User: How does this starting design, a 75-residue minibinder, sit on its target, a ricin B lectin domain-containing protein from Phenylobacterium?

Target: MTDRRVHIVAYETSGQATEMVVGATDYTRDDGQMPVLRPKNHRAGTIFVMEDAHDDGAFYFRHEASGKYLAHWGSMQLALTRRGPDARENIVLQHKMDGLDPSPWVAINNYNHDRVIDIDHGVMEDGRRLLSFPWNGGTNQWWRLEDA

Starting binder: SELIRYYIRGAIILRDAGEFEENKFDFVEHMKAVLGLSYDEAIKEIKEAIEVVEDEKDKEVLEKLLEAVEELKNA

Structure prediction before any mutation:
Amino acid sequence: MTDRRVHIVAYETSGQATEMVVGATDYTRDDGQMPVLRPKNHRAGTIFVMEDAHDDGAFYFRHEASGKYLAHWGSMQLALTRRGPDARENIVLQHKMDGLDPSPWVAINNYNHDRVIDIDHGVMEDGRRLLSFPWNGGTNQWWRLEDA
Amino acid sequence: SELIRYYIRGAIILRDAGEFEENKFDFVEHMKAVLGLSYDEAIKEIKEAIEVVEDEKDKEVLEKLLEAVEELKNA
């Protein structure tokens, strides 16, 4: 069975002509791509490969274009980074949170369940910073996984 | 509302991680933007939370959150 390849689609623009998804900044010489909101299929890559973390339904999200992983990095930072041998910051859980409308919507948590992927200020713009932020029930923290 | 309670919990989470002070202004602006609150509405909600919180360490971070909102209001 091959790993799922997905777009991580923001609730606020789901079903619209231009759907906004988790993506990355353009590559820099410093390998400093950052996760940002992008139109689906943006050139910097919007496909993530879901790799089973073998820990109670947890996954790693590997950015297909760069080979780097989404990571809840600390200090409210969401990052794209290499996966180390003990990569709890790269382990990403889909979880049902209080106030989240069920299927198809999910929160995308860190290992400790105290942070989620969050669209900074809730503004649905190309290049908007994505955060590792405490759950607040806002729709800027709601995502669906769409097969690519 | 119920969403402000999640932000109150969020401040405590950031305090426990040692991340509150470096993020407090971003946290406040995020809270205001997502909830659509004025500074005065945010101040009111946080003061009400301070009145009911029993844990002294939690009360301390909420007082720091209140101070951050007041600083941004007066900036």
């Amino acid at each position: 069975m091959t790993d799922r390849r997905v777009h991580i689609v923001a609730y606020e623009t789901s079903g619209q002509a231009t759907e906004m998804v988790v993506g990355a900044t353009d590559y820099t010489r410093d390998d400093g791509q950052m996760p940002v909101l992008r139109p689906k299929n943006h050139r910097a890559g919007t496909i993530f490969v879901m790799e089973d973390a073998h820990d109670d339904g947890a996954f790693y999200f590997r950015h297909e274009a760069s080979g780097k992983y989404l990571a809840h990095w600390g200090s409210m930072q969401l990052a794209l980074t290499r996966r180390g041998p003990d990569a709890r910051e790269n382990i990403v859980l889909q979880h049902k949170m209080d106030g989240l409308d069920p299927s198809p919507w999910v929160a995308i948590n860190n290992y400790n369940h105290d942070r989620v992927i969050d669209i900074d200020h809730g503004v649905m713009e190309d290049g908007r910073r994505l955060l590792s932020f405490p759950w607040n029930g806002g729709t800027n923290q709601w995502w669906r996984l769409e097969d690519a | 509302s119920e969403l402000i309670r999640y932000y109150i919990r969020g401040a405590i989470i950031l305090r426990d991680a040692g991340e509150f002070e470096e993020n407090k202004f971003d946290f406040v602006e995020h809270m205001k933007a997502v909830l659509g609150l004025s500074y005065d509405e945010a101040i009111k909600e946080i003061k009400e939370a301070i009145e009911v919180v029993e844990d002294e360490k939690d009360k301390e971070v909420l007082e720091k959150l209140l101070e951050a909102v007041e600083e941004l209001k007066n900036a």

Advisor: The binder's first helix lies along target Phe133 to Gly137, the following loop meets target Ser75, Met76 and Arg115, and the second helix covers target Asp118, His121 and Phe133. All structures and binding effects here are computed, not measured.

User: Binder Ala33 rests against target His121. If we make p.Ala33Leu, do we lose predicted affinity?

Advisor: Yes, it falls sharply. No reliable pose emerges, perhaps because leucine is too bulky for this close approach.

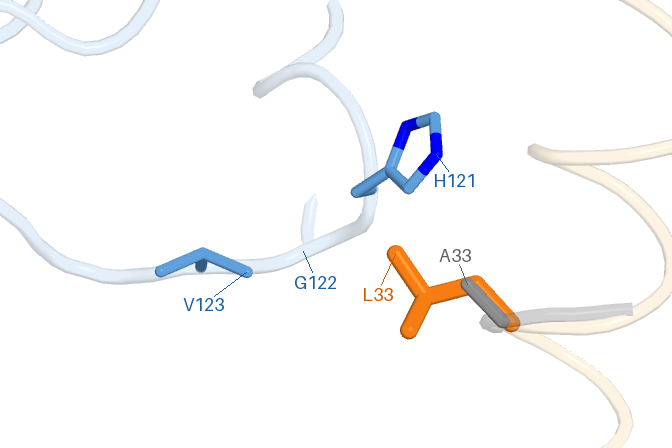
The p.Ala33Leu variant overlaid on the earlier pose near target His121, with the old side chain gray, the new one orange and target residues blue. Each close-up shows one of several predicted models, with close polar atoms joined by dashes; only those that persist from model to model count as bonds in the text.

User: Binder Glu19, in the loop, touches target Ser75, hydrogen-bonds to its backbone and forms a salt bridge with target Arg115. Does the p.Glu19His variant hold on more tightly?

Advisor: Seemingly not; its predicted grip loosens greatly, and its placement is uncertain. Histidine lacks the negative charge that probably anchors the loop to the arginine.

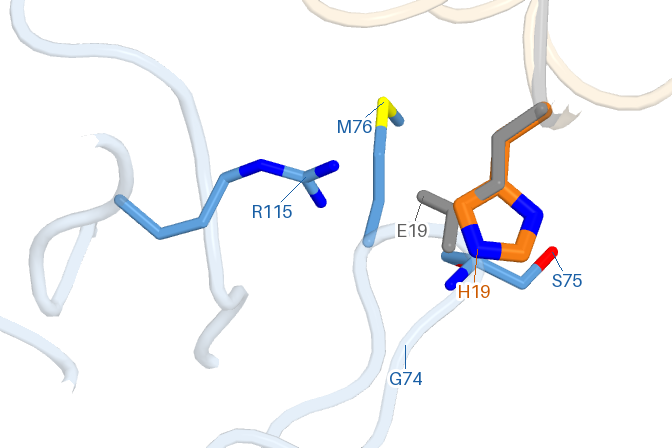
The p.Glu19His variant overlaid on the earlier pose near target Ser75 and Arg115.

User: Binder Ala17, in the first helix, grazes target Arg115. After p.Ala17Glu, does the binder attach better?

Advisor: No, it is predicted to attach far less well, with no dependable pose. An acid beside arginine looks attractive, but it might crowd or repel binder Glu19.

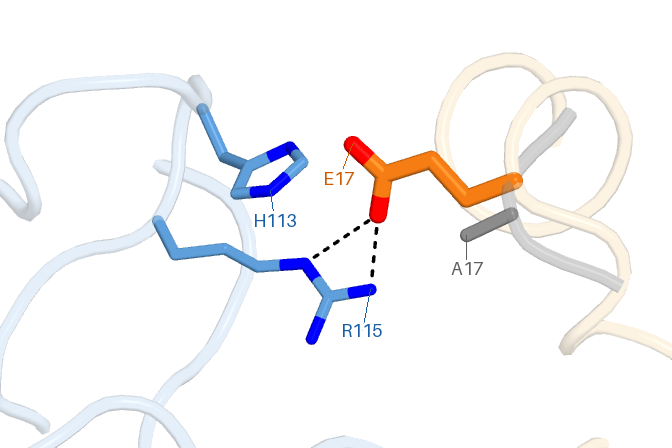
Close-up of p.Ala17Glu with target His113 and Arg115.

User: Binder Glu22 hydrogen-bonds to target Ser75, while Glu29 skims target His121 and Val34 leans on it. Following p.Glu22Ser, p.Glu29Leu and p.Val34Tyr, how does binding compare with the best design so far?

Advisor: Predicted binding is much worse, without a trustworthy pose. Serine may fall short of its partner, or tyrosine may be too large, but these effects cannot be separated.

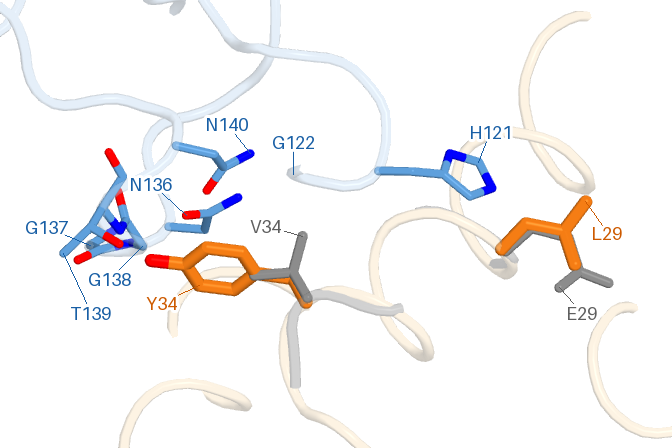
Substitutions p.Val34Tyr and p.Glu29Leu overlaid on the earlier pose near target His121 and Asn140.

User: Ser1, at the binder's tip, has no lasting target contact. Does p.Ser1Met cost affinity?

Advisor: No, predicted affinity rises, and Met1 is carried forward. It makes no steady contact either, but binder Tyr6 gains a hydrogen bond to target Asp98, so any benefit is probably indirect.

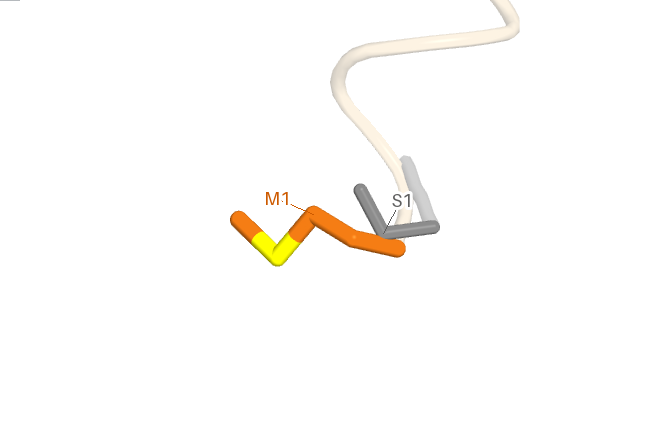
Close-up of p.Ser1Met, with no target residue near enough to draw.

User: Binder Asn23, in the loop, hydrogen-bonds to target Ser75 and nestles against Met76. Does p.Asn23Phe tighten the hold?

Advisor: Seemingly not; the modelled hold is far weaker, with no clear pose. Phenylalanine could suit a methionine neighbor, but cannot supply the hydrogen bond, which may matter more.

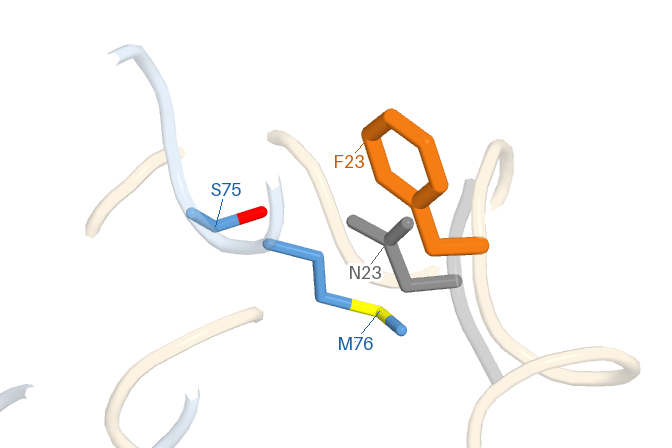
Close-up of p.Asn23Phe with target Ser75 and Met76.

User: Binder Arg9, in the first helix, has no stable contact with the target. Does attachment improve after p.Arg9Lys?

Advisor: Yes, it is predicted to attach better, so Lys9 joins Met1. Lysine keeps the positive charge and also lacks a stable contact, leaving the gain unexplained.

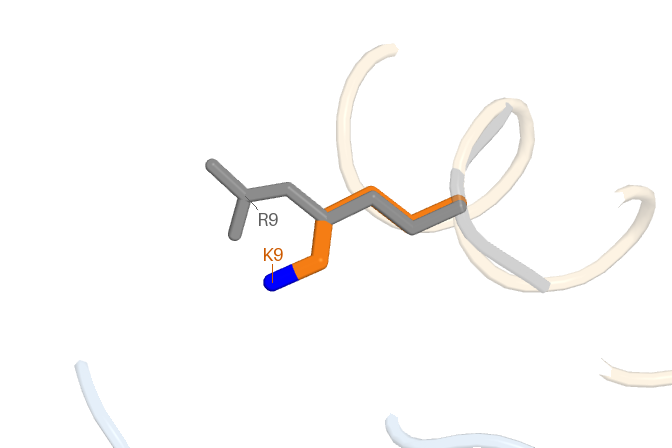
Close-up of p.Arg9Lys, with no target residue near enough to draw.

User: Back to binder Asn23, beside target Ser75 and Met76. How does p.Asn23Tyr compare with the best design so far?

Advisor: It is expected to bind much worse, and no convincing pose appears. Tyrosine can hydrogen-bond, but its hydroxyl probably lies too far out to replace asparagine's amide.

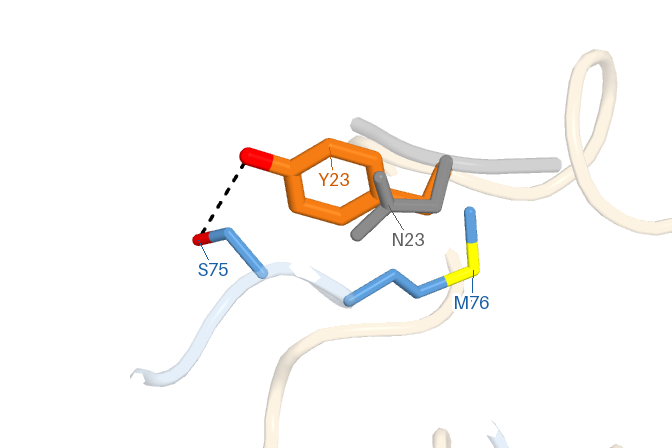
Close-up of p.Asn23Tyr with target Ser75 and Met76.

User: In the second helix, binder Phe27 lies against target Phe133, with Glu29 and Ala33 by target His121. If we make p.Phe27Leu, p.Glu29Arg and p.Ala33Leu, do we lose affinity?

Advisor: Yes, predicted affinity drops steeply, and the pose is unresolved. Leu33 alone was already very damaging, so this says little about the other substitutions.

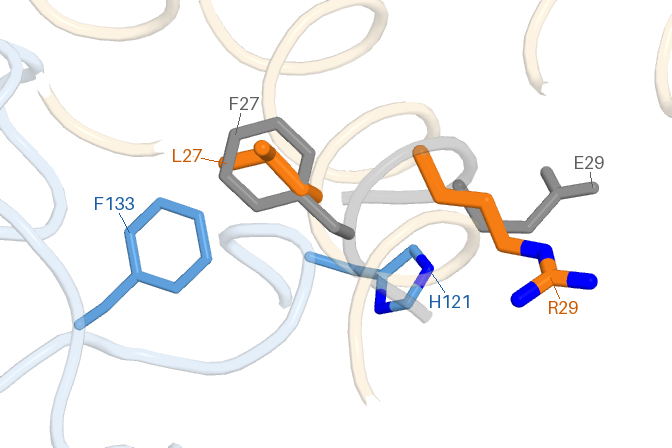
Close-up of p.Phe27Leu and p.Glu29Arg with target His121 and Phe133.

User: Binder Leu3 sits on target Gly137, Gly10 brushes target Pro134, and Glu29 brushes target His121. Do p.Leu3Ile, p.Gly10Ala and p.Glu29Gln together strengthen the grip?

Advisor: Seemingly not; the predicted grip stays similar, and none is kept. Ala10 settles against target Phe133 and Pro134, and Gln29 still grazes target His121. Binder His30 adds hydrogen bonds to target Asp120 and the His121 backbone, and touches Leu131. However, Ile3 loses steady contact, and binder Tyr6 gives up its bond to the target's Asp98 backbone and its packing against Trp135 and Gly137. Gains and losses may cancel.

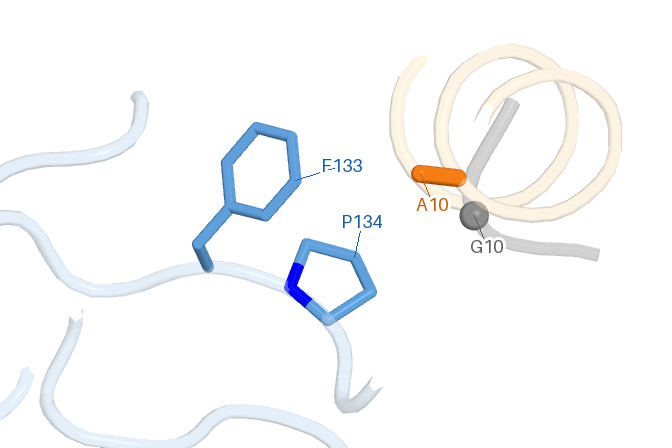
Close-up of p.Gly10Ala with target Phe133 and Pro134.

User: Binder Leu3 touches target Gly137, while Arg5 and Glu63, in the first and fourth helices, have no steady partner on the target. After p.Leu3Gln, p.Arg5Leu and p.Glu63Lys, is attachment better?

Advisor: Yes, predicted attachment improves, and all three carry forward. Gln3 hydrogen-bonds to the backbone of target Asn136, while Leu5 and Lys63 make no lasting contact. An amide suits exposed backbone and plausibly helps, though this round cannot assign it the credit.

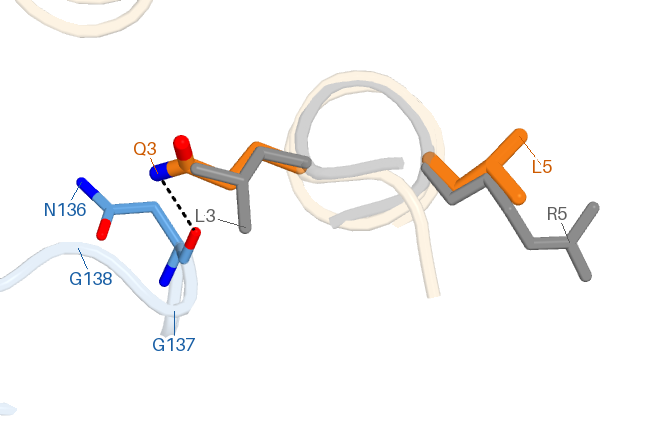
Close-up of p.Leu3Gln and p.Arg5Leu with target Asn136, Gly137 and Gly138.

User: Binder Val52, in the third helix, has no persistent target contact. Where does p.Val52Glu stand against the best design so far?

Advisor: It is predicted to bind comparably, and Val52 stays. Glutamate finds no target partner either, which probably explains the indifference.

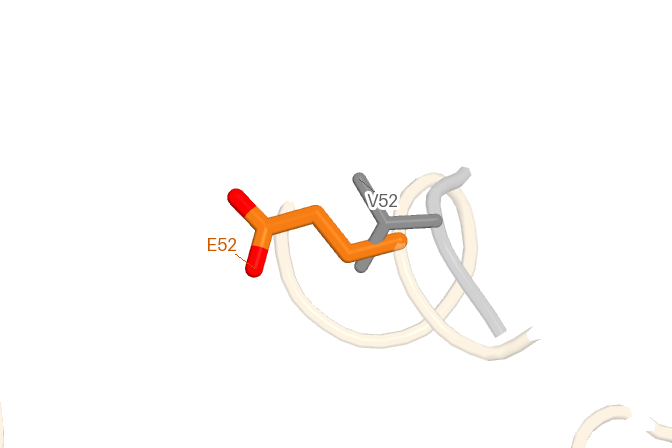
Close-up of p.Val52Glu, with no target residue near enough to draw.

User: Binder Leu14 packs against target Met76 and Pro134, and Glu29 skims target His121. Binder His30 hydrogen-bonds to target Asp118, lying against it and Phe133. Do p.Leu14Met, p.Glu29Lys and p.His30Arg cost affinity?

Advisor: Yes, computed affinity falls heavily, with no credible pose. Arginine could pair with aspartate, yet may not fit where the compact ring does. The other substitutions could equally be responsible.

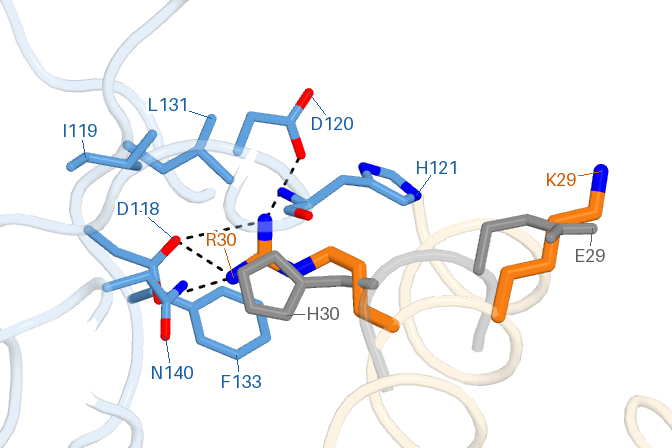
Close-up of p.His30Arg and p.Glu29Lys with target Asp118, His121 and Phe133.

User: Binder Tyr7, in the first helix, covers target Phe133 and Asn136 and hydrogen-bonds to the latter. Does the p.Tyr7Ser variant hold on more tightly?

Advisor: Seemingly not; its modelled grip is much looser. Ser7 makes no steady contact, binder Gln3 and Tyr6 lose their bonds to the target backbone, and Tyr6 leaves target Gly137. New contacts from binder His30 to target Asp120 and His121, and from Val34 to target Asn140, do not compensate. The large ring probably seats this end of the helix.

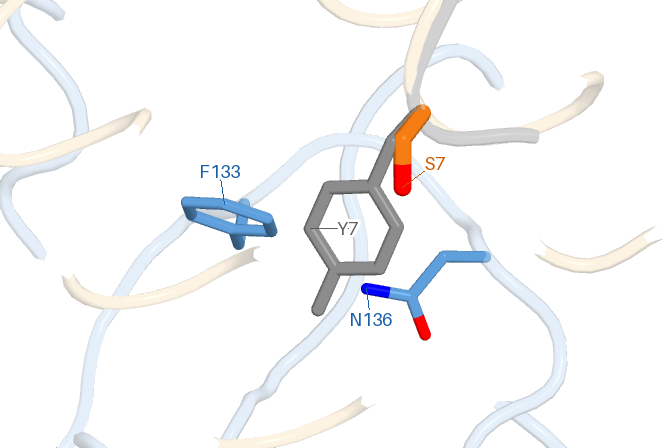
Close-up of p.Tyr7Ser with target Phe133 and Asn136.

User: What about p.Asn23Ala, at the binder residue that meets target Ser75 and Met76? Does it attach better?

Advisor: No, predicted attachment is far poorer, and the pose is uncertain. Since small and large replacements both suffer, bulk alone cannot explain it; asparagine's well-placed hydrogen bond is the likelier requirement.

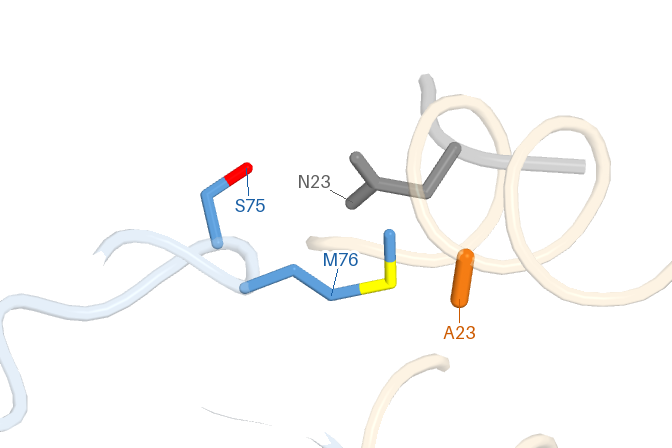
The p.Asn23Ala variant overlaid on the earlier pose near target Ser75 and Met76.

User: Binder Leu14 contacts target Met76 and Pro134, Glu22 bonds to target Ser75, and Glu29 grazes target His121. How do p.Leu14Phe, p.Glu22Lys and p.Glu29Pro together compare with the best design so far?

Advisor: Predicted binding is far worse, with no reliable placement. Crowding by phenylalanine, the reversed charge or proline disrupting the second helix could each contribute.

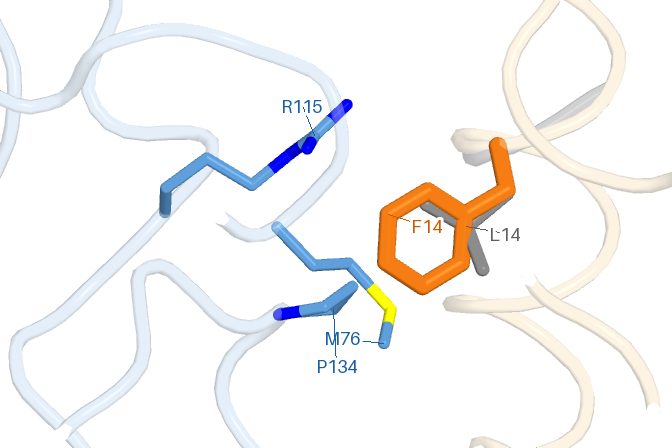
Substitution p.Leu14Phe overlaid on the earlier pose near target Met76, Arg115 and Pro134.

User: Binder Glu22 hydrogen-bonds to target Ser75. If we make p.Glu22Tyr alone, do we lose affinity?

Advisor: Yes, the predicted loss is large. Tyr22 finds no steady contact. Binder Asn23 now touches target Ser75 without hydrogen-bonding, and Glu19 gains contact with target Gly74. Farther away, binder Gln3 loses its bond to target Asn136 and Tyr6 leaves target Gly137. Glutamate may organize the loop's polar contacts, which also fits the earlier combinations containing Ser22 or Lys22.

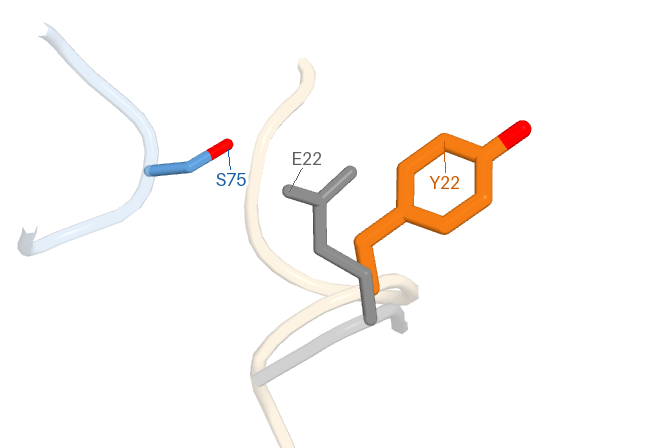
Close-up of p.Glu22Tyr with target Ser75.

User: Which design is best overall?

Advisor: The one combining p.Ser1Met, p.Leu3Gln, p.Arg5Leu, p.Arg9Lys and p.Glu63Lys. It is predicted to bind far better than the start, with a confidently modelled interface. That includes a salt bridge from binder Asp26 to target Arg129, not traceable to a particular substitution.

Final binder: MEQILYYIKGAIILRDAGEFEENKFDFVEHMKAVLGLSYDEAIKEIKEAIEVVEDEKDKEVLKKLLEAVEELKNA

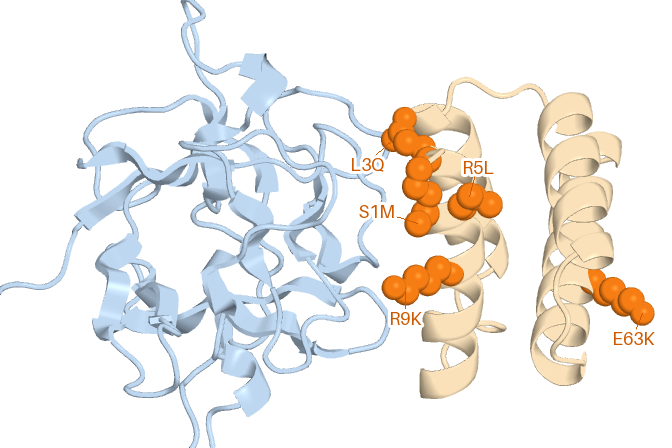
The whole final complex, with the target pale blue, the binder pale orange and side chains that differ from the start as orange spheres.

User: So what does this target want from a binder?

Advisor: The predictions favor a precise polar loop, with acidic Glu19 facing target Arg115 and with Glu22 and Asn23 hydrogen-bonding to target Ser75. They also favor aromatic Tyr7 over target Phe133 and Asn136, and small residues at binder positions 17 and 33.

With less direct evidence, they support binder Gln3 and Tyr6 by the target's Asn136 loop, hydrophobic Ile13 and Leu14 at target Pro134, Phe27 at target Phe133, His30 at target Asp118, and Val34 at target His121.

They argue against shrinking binder Tyr7, enlarging Ala33, adding an acid at position 17, or exchanging the loop's polar side chains for rings or alanine. The predicted gains come from the binder's periphery and leave these central residues intact.